Reshaping a minibinder against a DUF464 protein

The starting design is a 92-residue minibinder that lays two helices across a helical face of its target, a DUF464-containing protein from Allobaculum stercoricanis, while its N-terminal loop runs alongside a target strand.

Target sequence: MIRIKVQTKESEIDTIEISGHAMSGPYGQDLVCAGVSAIALSSLNAMDELYPNCCEMSASQNKILIKVVKNSRSVQDVLNFLCTQLDMMMRSYPDHIQLDKR

Starting design: SDDEIKINSKEGLRQVARRHIKKTLRILRKAVEEKDEEAARILLGFINQLIDAAATKEEEKEFYEAYNKVAEAAAKGEDVDEAIKEFTDLLN

Modelled complex:
């Protein structure tokens, strides 16, 4: 199960955490995990080019964390776009992705 | 943890992107072994999407060349192991 946690402050995105372990077995869950990782990491690369120093970003073996440090309308638009892409993935793979926005 | 990578620099992002390409290449090998052409095509797309994050400017041509060898072998239904090993060696 891949878990996506979106935390907000005053209805604006503050933190996005993507975590989880590819289930053992066929490449089906691994395919979904690879897709989520490609979307997230490509978006981080683009965000770093367009809006440098606006987010703190880190990755460990099974977690990607994005934390807003310089908030702006532009940063929120990009982060909402990312969350929309992740939500579309969850709709396509509901047995593999759980998205929780608070 | 000790293996956490901060992505506050291009080098940090490159390390994470390379890690995920290597994982995705292992999944691609499974898809090719099972003759799942659609999954293989999708996985190749994910790998291609990450190359810009994984390669320095000097490495981009070499990374895309290694990627293309993997993609060609996969498209022909051929053994991808040698091409994957070559690309993996670049990622290390």
């Amino acid at each position: 199960m891949i878990r996506i946690k979106v935390q907000t402050k005053e209805s604006e995105i503050d933190t996005i955490e993507i975590s989880g372990h590819a289930m053992s077995g066929p490449y089906g869950q691994d395919l979904v995990c690879a897709g989520v990782s490609a979307i997230a990491l490509s978006s981080l690369n683009a965000m770093d080019e367009l809006y440098p120093n606006c987010c703190e970003m880190s990755a460990s073996q099974n977690k990607i964390l994005i934390k807003v440090v310089k908030n702006s309308r532009s940063v929120q638009d990009v982060l909402n776009f990312l969350c929309t892409q992740l939500d579309m993935m969850m709709r396509s793979y509901p047995d593999h992705i759980q998205l929780d926005k608070r | 943890s000790d293996d956490e990578i901060k992505i506050n620099s291009k080098e940090g992002l490159r390390q994470v992107a390379r890690r995920h390409i290597k994982k995705t290449l292992r999944i691609l090998r499974k898809a090719v072994e099972e003759k799942d052409e659609e999954a293989a095509r999708i996985l190749l797309g994910f790998i291609n999407q990450l190359i810009d994050a994984a390669a320095t400017k000097e490495e981009e041509k070499e990374f895309y060349e290694a990627y293309n060898k993997v993609a060609e072998a996969a498209a022909k239904g051929e053994d991808v192991d040698e091409a994957i090993k070559e690309f993996t060696d670049l990622l290390n």

In that loop, Ile5 and Ile7 pair backbone to backbone with target Ala59 and Met57. The binder's first helix stretches from target Asn45 past Leu41 to Tyr27, and its second covers target Leu31, Ala34, Gly35 and Ala38. All structures and binding outcomes here are computational estimates, and none has been measured. Each round changes the parent sequence, meaning the best design so far.

Round 1 makes E34L in the first helix, where the glutamate has no lasting target contact. Does the binder bind better with it?

Prediction: yes, better. Leu34 rests against target Tyr27, as binder Lys30 now does too. A nonpolar side chain probably suits that aromatic ring better than a carboxylate. E34L joins the parent sequence.

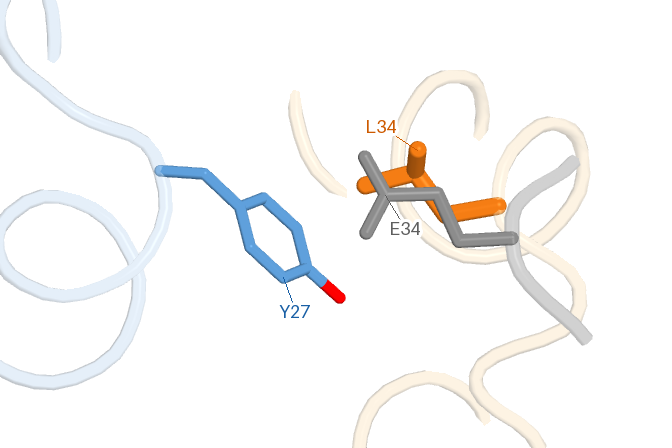
E34L beside target Tyr27, with the old side chain gray, the new one orange and target residues blue. In every panel, a dashed line is a polar contact in that particular model; the text follows the consensus of the predictions, so the two can differ.

Round 2 tries D52S in the second helix, where the aspartate hydrogen-bonds to target Asn45. Is this variant a stronger binder?

Prediction: no, it binds about as well. Serine keeps the bond, so the charge seems unnecessary. As with every tie, the parent sequence stays.

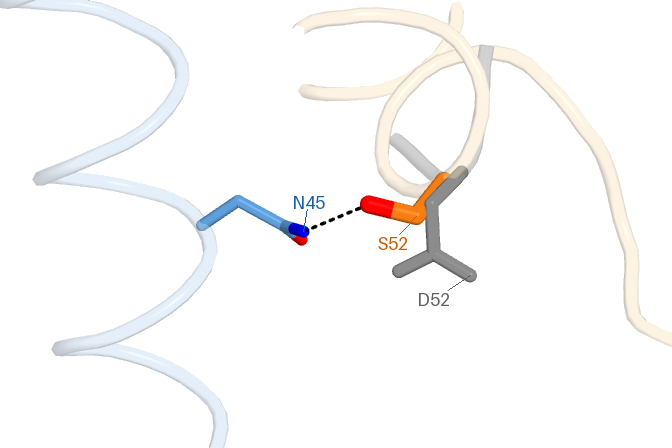
D52S beside target Asn45.

Round 3 pairs R19L and H20Y in the first helix. Arg19 hydrogen-bonds to the backbone of target Ser60, and His20 touches target Met23, Ser37 and Leu41. Keep, cut or indifferent?

Prediction: indifferent, binding is flat. Leu19 meets target Gln61, and Tyr20 adds hydrogen bonds to target His21 and the Ser60 and Gln61 backbone. Binder Gln49 loses target Ser42, so gains and losses may cancel.

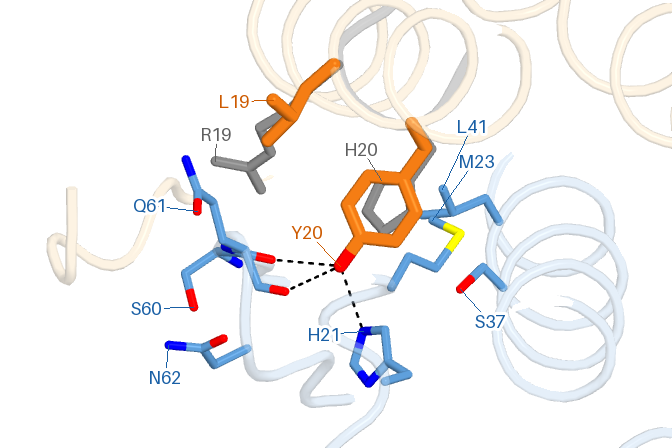
H20Y and R19L among target His21, Met23, Ser37, Leu41, Ser60 and Gln61.

Round 4 combines D3E, K30R and L50R. Loop residue Asp3 grazes the target strand, Lys30 touches target Tyr27, and second-helix Leu50 covers target Ala38 and Leu41. Which binds more tightly, variant or parent sequence?

Prediction: neither, they look equivalent. Glu3 stays peripheral, Arg30 forms a salt bridge with target Asp30, and Arg50 trades target Ala38 for hydrogen bonds to Ser42 and Asn45. The new polar contacts may only repay the cost of shedding water.

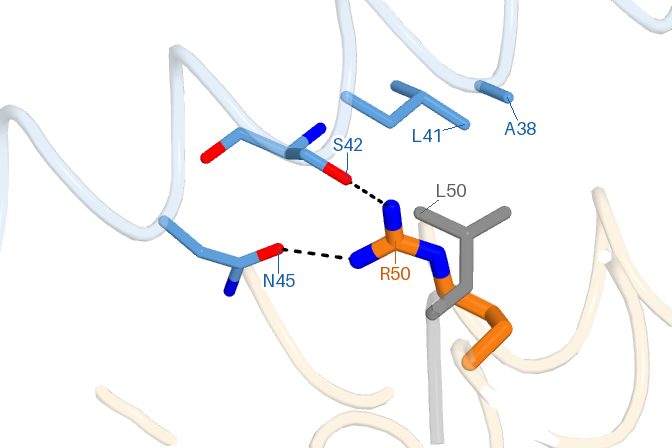
L50R with target Ala38, Leu41, Ser42 and Asn45.

Round 5 makes Q49I, replacing a second-helix glutamine that hydrogen-bonds to target Ser42. Briefly, what happens to binding?

Prediction: no effect. Ile49 leans on target Ala38 instead, apparently an even exchange.

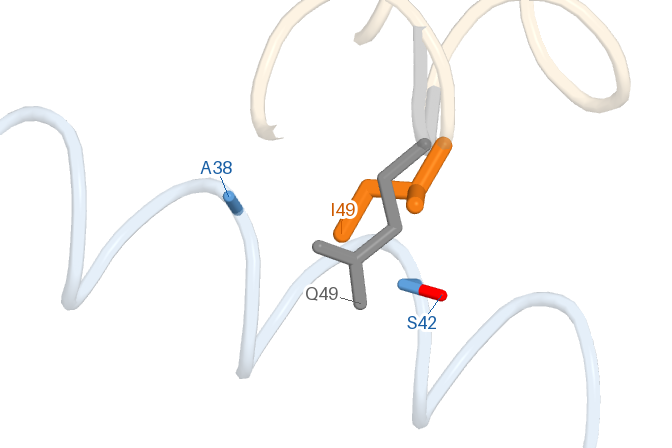
Q49I with target Ala38 and Ser42.

Round 6 brings K6Y, I27L and L43Y. Lys6 skims the target strand, first-helix Ile27 touches target Met23, Tyr27 and Asp30, and second-helix Leu43 meets target Leu31. Do these make the binder bind better?

Prediction: no, worse, so they are dropped. Tyr6 reaches target Ser58, Leu27 loses target Tyr27, and Tyr43 hydrogen-bonds to the backbone of target Leu31, which binder Ala39 no longer touches. Tyr43 may crowd this patch, though it is not tested alone.

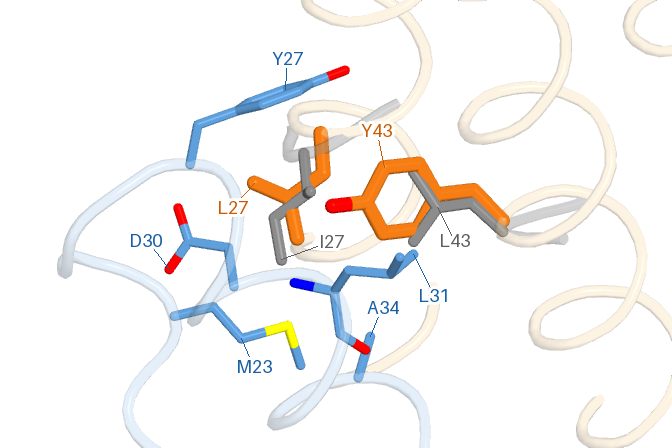
I27L and L43Y with target Met23, Tyr27, Asp30, Leu31 and Ala34.

Round 7 tries L34I, D36Y and F46L. Leu34 touches target Tyr27, loop residue Asp36 hydrogen-bonds to it, and second-helix Phe46 lies over target Ala34, Gly35 and Ala38. Is this a stronger binder?

Prediction: no, it is far weaker and is discarded. The binder cannot be placed reliably, so its new contacts are unknown. Disturbing two patches at once may be too much.

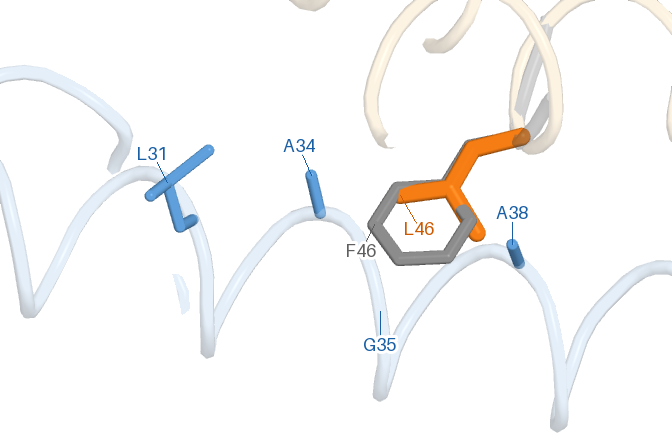
F46L with target Leu31, Ala34, Gly35 and Ala38.

Round 8 makes E4D, shortening a loop glutamate that hydrogen-bonds to target Ser58. What is the call: keep, cut or indifferent?

Prediction: indifferent, binding holds level. Asp4 loses the bond and only brushes the target, suggesting that this bond contributes little.

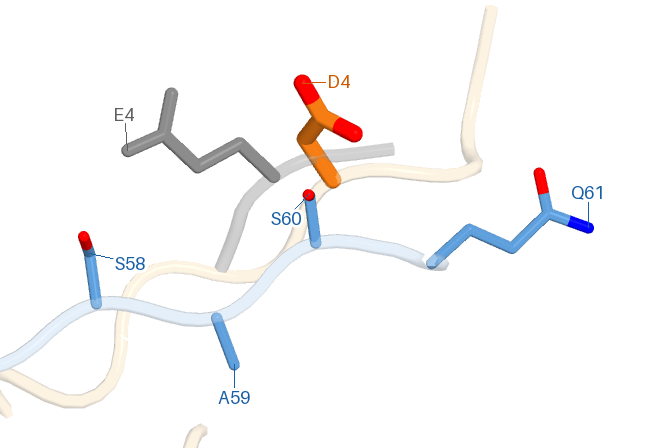
E4D near target Ser58, Ala59, Ser60 and Gln61.

Round 9 combines E4G, I7L and K23R. Glu4 bonds to target Ser58, Ile7 lies against target Met57 and Ser58, and first-helix Lys23 touches target Met23. Does the variant or the parent sequence hold tighter?

Prediction: neither. Gly4 gives up its bond, Leu7 adds target Ala59, and Arg23 keeps target Met23. Small opposing effects could be hidden here.

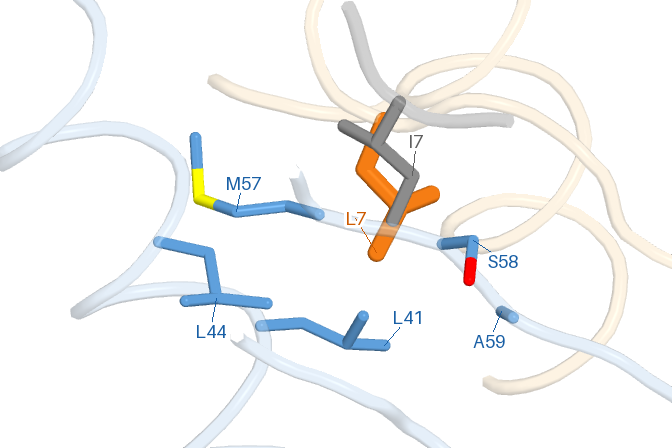
I7L with target Leu41, Leu44, Met57, Ser58 and Ala59.

Round 10 makes R19L, D36Q and L50V. Arg19 bonds to target Ser60, Asp36 bonds to target Tyr27, and Leu50 covers target Ala38 and Leu41. The effect on binding?

Prediction: they impair it and are dropped. Val50 keeps both partners, but Leu19 and Gln36 hold none, and binder Lys30 slips off target Tyr27. A looser grip on that ring is one plausible cause.

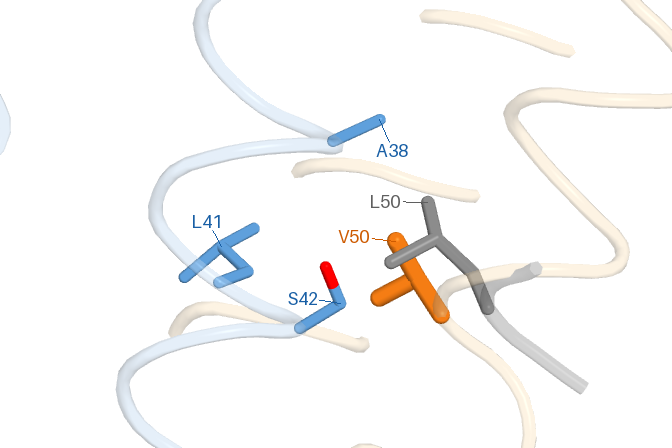
L50V with target Ala38, Leu41 and Ser42.

Round 11 tests K6Y alone, where the lysine skims target Met57 and Ser58. Is binding better with it?

Prediction: no, about the same. Tyr6 hardly reaches the target, which suggests that round 6's decline involves its other changes.

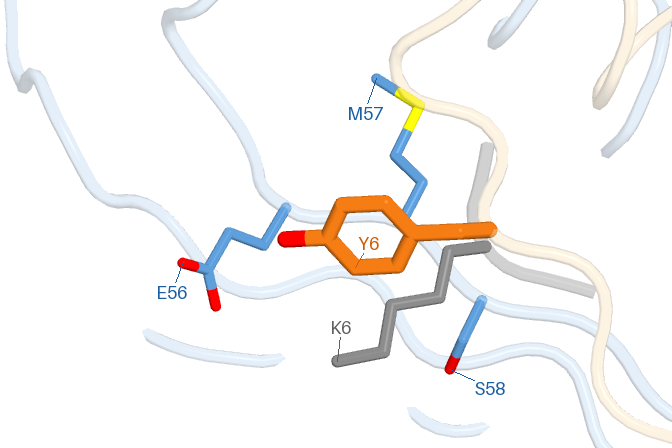
K6Y near target Glu56, Met57 and Ser58.

Round 12 pairs I7L and I27L. Ile7 sits on target Met57 and Ser58, and Ile27 on target Met23, Tyr27 and Asp30. Is the variant stronger?

Prediction: yes, stronger, and both changes enter the parent sequence. Leu7 adds target Ala59, Leu27 adds target Leu31, and binder Asn8 bonds to the backbone of target Cys55. Leucine branches farther from the backbone and may fit these surfaces better. Each change appeared earlier in a set that brought no gain, and neither can take sole credit.

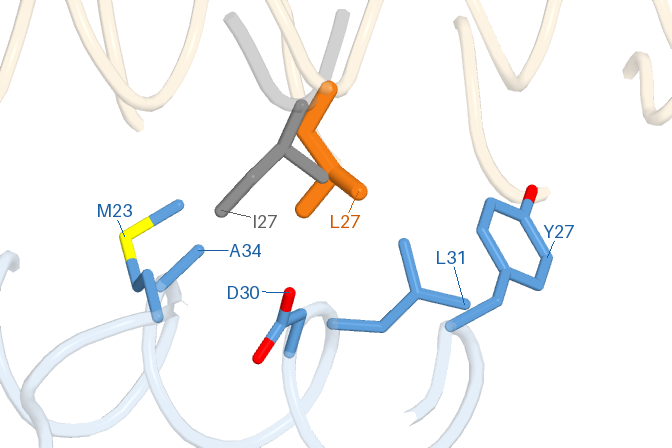
I27L with target Met23, Tyr27, Asp30, Leu31 and Ala34.

Round 13 tries L7F, F46Y and L50M. Leu7 spans target Met57 to Ala59, Phe46 covers target Ala34, Gly35 and Ala38, and Leu50 meets target Ala38 and Leu41. Keep, cut or indifferent?

Prediction: indifferent, binding is unchanged. Tyr46 covers the same patch, while Phe7 loses target Ala59 and Met50 loses target Leu41. Gains elsewhere, such as binder Leu13 reaching target Leu44, may compensate.

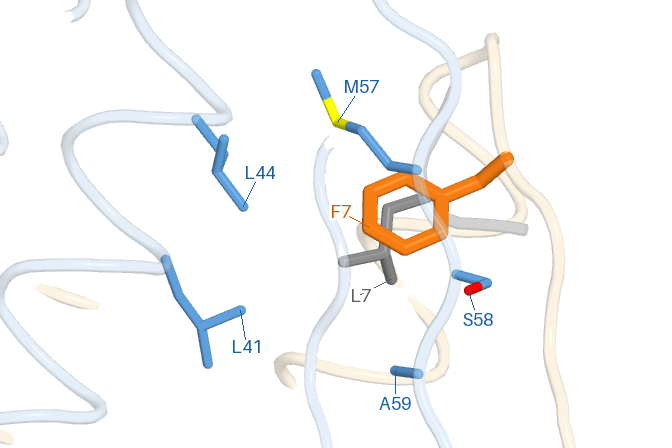
L7F with target Leu41, Leu44, Met57, Ser58 and Ala59.

Round 14 combines I5M, L13I and F46L. Ile5 pairs with the backbone of target Ala59, first-helix Leu13 touches target Asn45, and Phe46 covers the patch around target Gly35. Which binds more tightly, variant or parent sequence?

Prediction: the parent sequence, which stays. Met5 loses the pairing, binder Asn8 releases target Cys55, Ile13 shifts to target Leu44, and Leu46 keeps its partners. The loop may be fraying, or the ring may be missed, since both sets containing F46L fare worse.

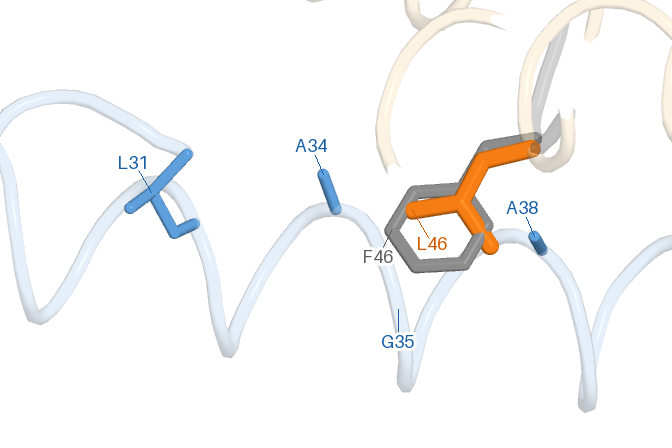
F46L with target Leu31, Ala34, Gly35 and Ala38.

Round 15 makes D3E, E4V and F63I. Asp3 grazes target Ala59 and Ser60, Glu4 bonds to target Ser58, and third-helix Phe63 has no consistent target contact. In short, what do they do to binding?

Prediction: they improve it, and all are carried forward. Glu3 and Val4 only brush the target and Ile63 finds no partner there, so their own contacts do not explain the gain. New hydrogen bonds from binder Asp2 to the target Gln61 backbone and binder Lys10 to target Asn45 may contribute.

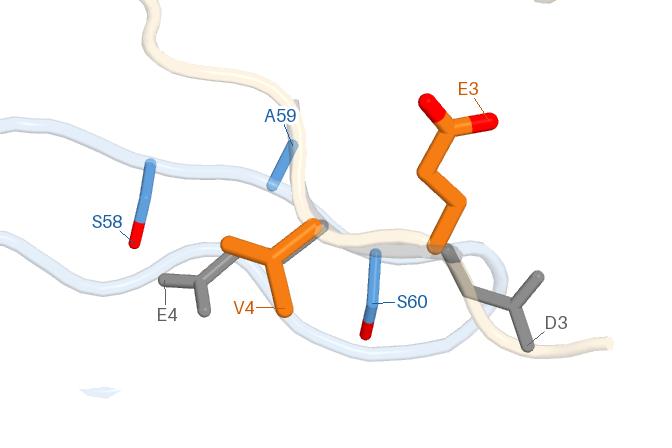
E4V and D3E near target Ser58, Ala59 and Ser60.

Round 16 tries H20V, where the histidine lies against target Ser37 and Leu41. Does the binder bind better with valine?

Prediction: yes, better, and H20V is kept. Val20 holds the same partners, and binder Lys23 gains a hydrogen bond to the backbone of target Ala22, though binder Asp2 and Asp52 lose theirs. A compact nonpolar residue may let the helix settle more comfortably.

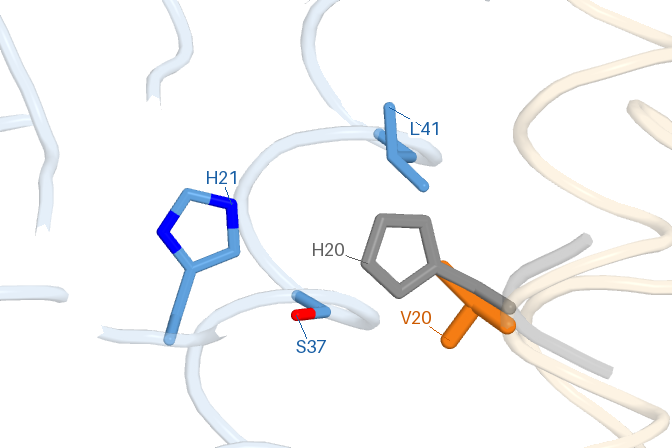
H20V with target His21, Ser37 and Leu41.

Round 17 makes K23V, replacing the lysine that bonds to target Ala22 and touches target Met23. Is this a stronger binder?

Prediction: no, it is far weaker, so lysine stays. Val23 still touches target Met23, but its side chain cannot donate the hydrogen bond. Losing that bond and lysine's reach probably explains the drop.

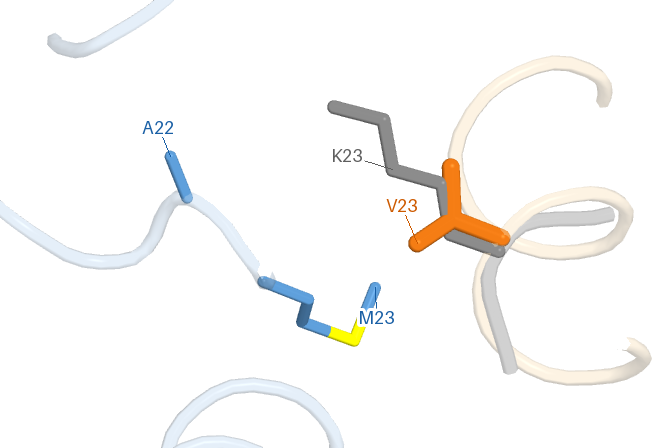
K23V with target Ala22 and Met23.

The best design comes from round 16 and carries D3E, E4V, I7L, H20V, I27L, E34L and F63I. It is predicted to bind far better than the start, with a confidently modelled interface.

Final design: SDEVIKLNSKEGLRQVARRVIKKTLRLLRKAVELKDEEAARILLGFINQLIDAAATKEEEKEIYEAYNKVAEAAAKGEDVDEAIKEFTDLLN

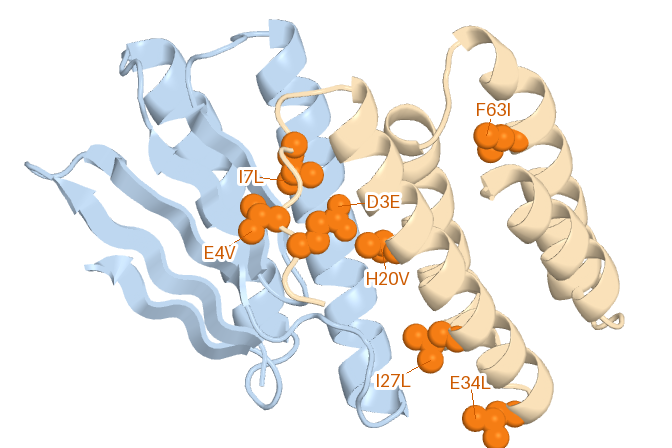
The final complex, with the target pale blue, the binder pale orange and changed side chains as orange spheres.

For this target, the predictions favor a binder loop whose positions 5, 7 and 8 hydrogen-bond to the target strand's backbone, with leucine at 7. Along the first helix they favor a small nonpolar residue at 20, a lysine at 23 reaching the backbone of target Ala22, and leucines at 27 and 34 around target Tyr27, with binder Asp36 bonding to that tyrosine. On the second helix they support keeping leucines at 43 and 50 and an aromatic ring at 46 over the target's alanine and glycine patch.

Extra polar contacts from large side chains at binder positions 20, 30 and 50 bring no predicted gain in the combinations tried. The clearest change to avoid is replacing Lys23 with valine. With less certainty, because the changes came in groups, the predictions also argue against enlarging Leu43, replacing Asp36, removing the ring at 46 or loosening the loop's backbone pairing.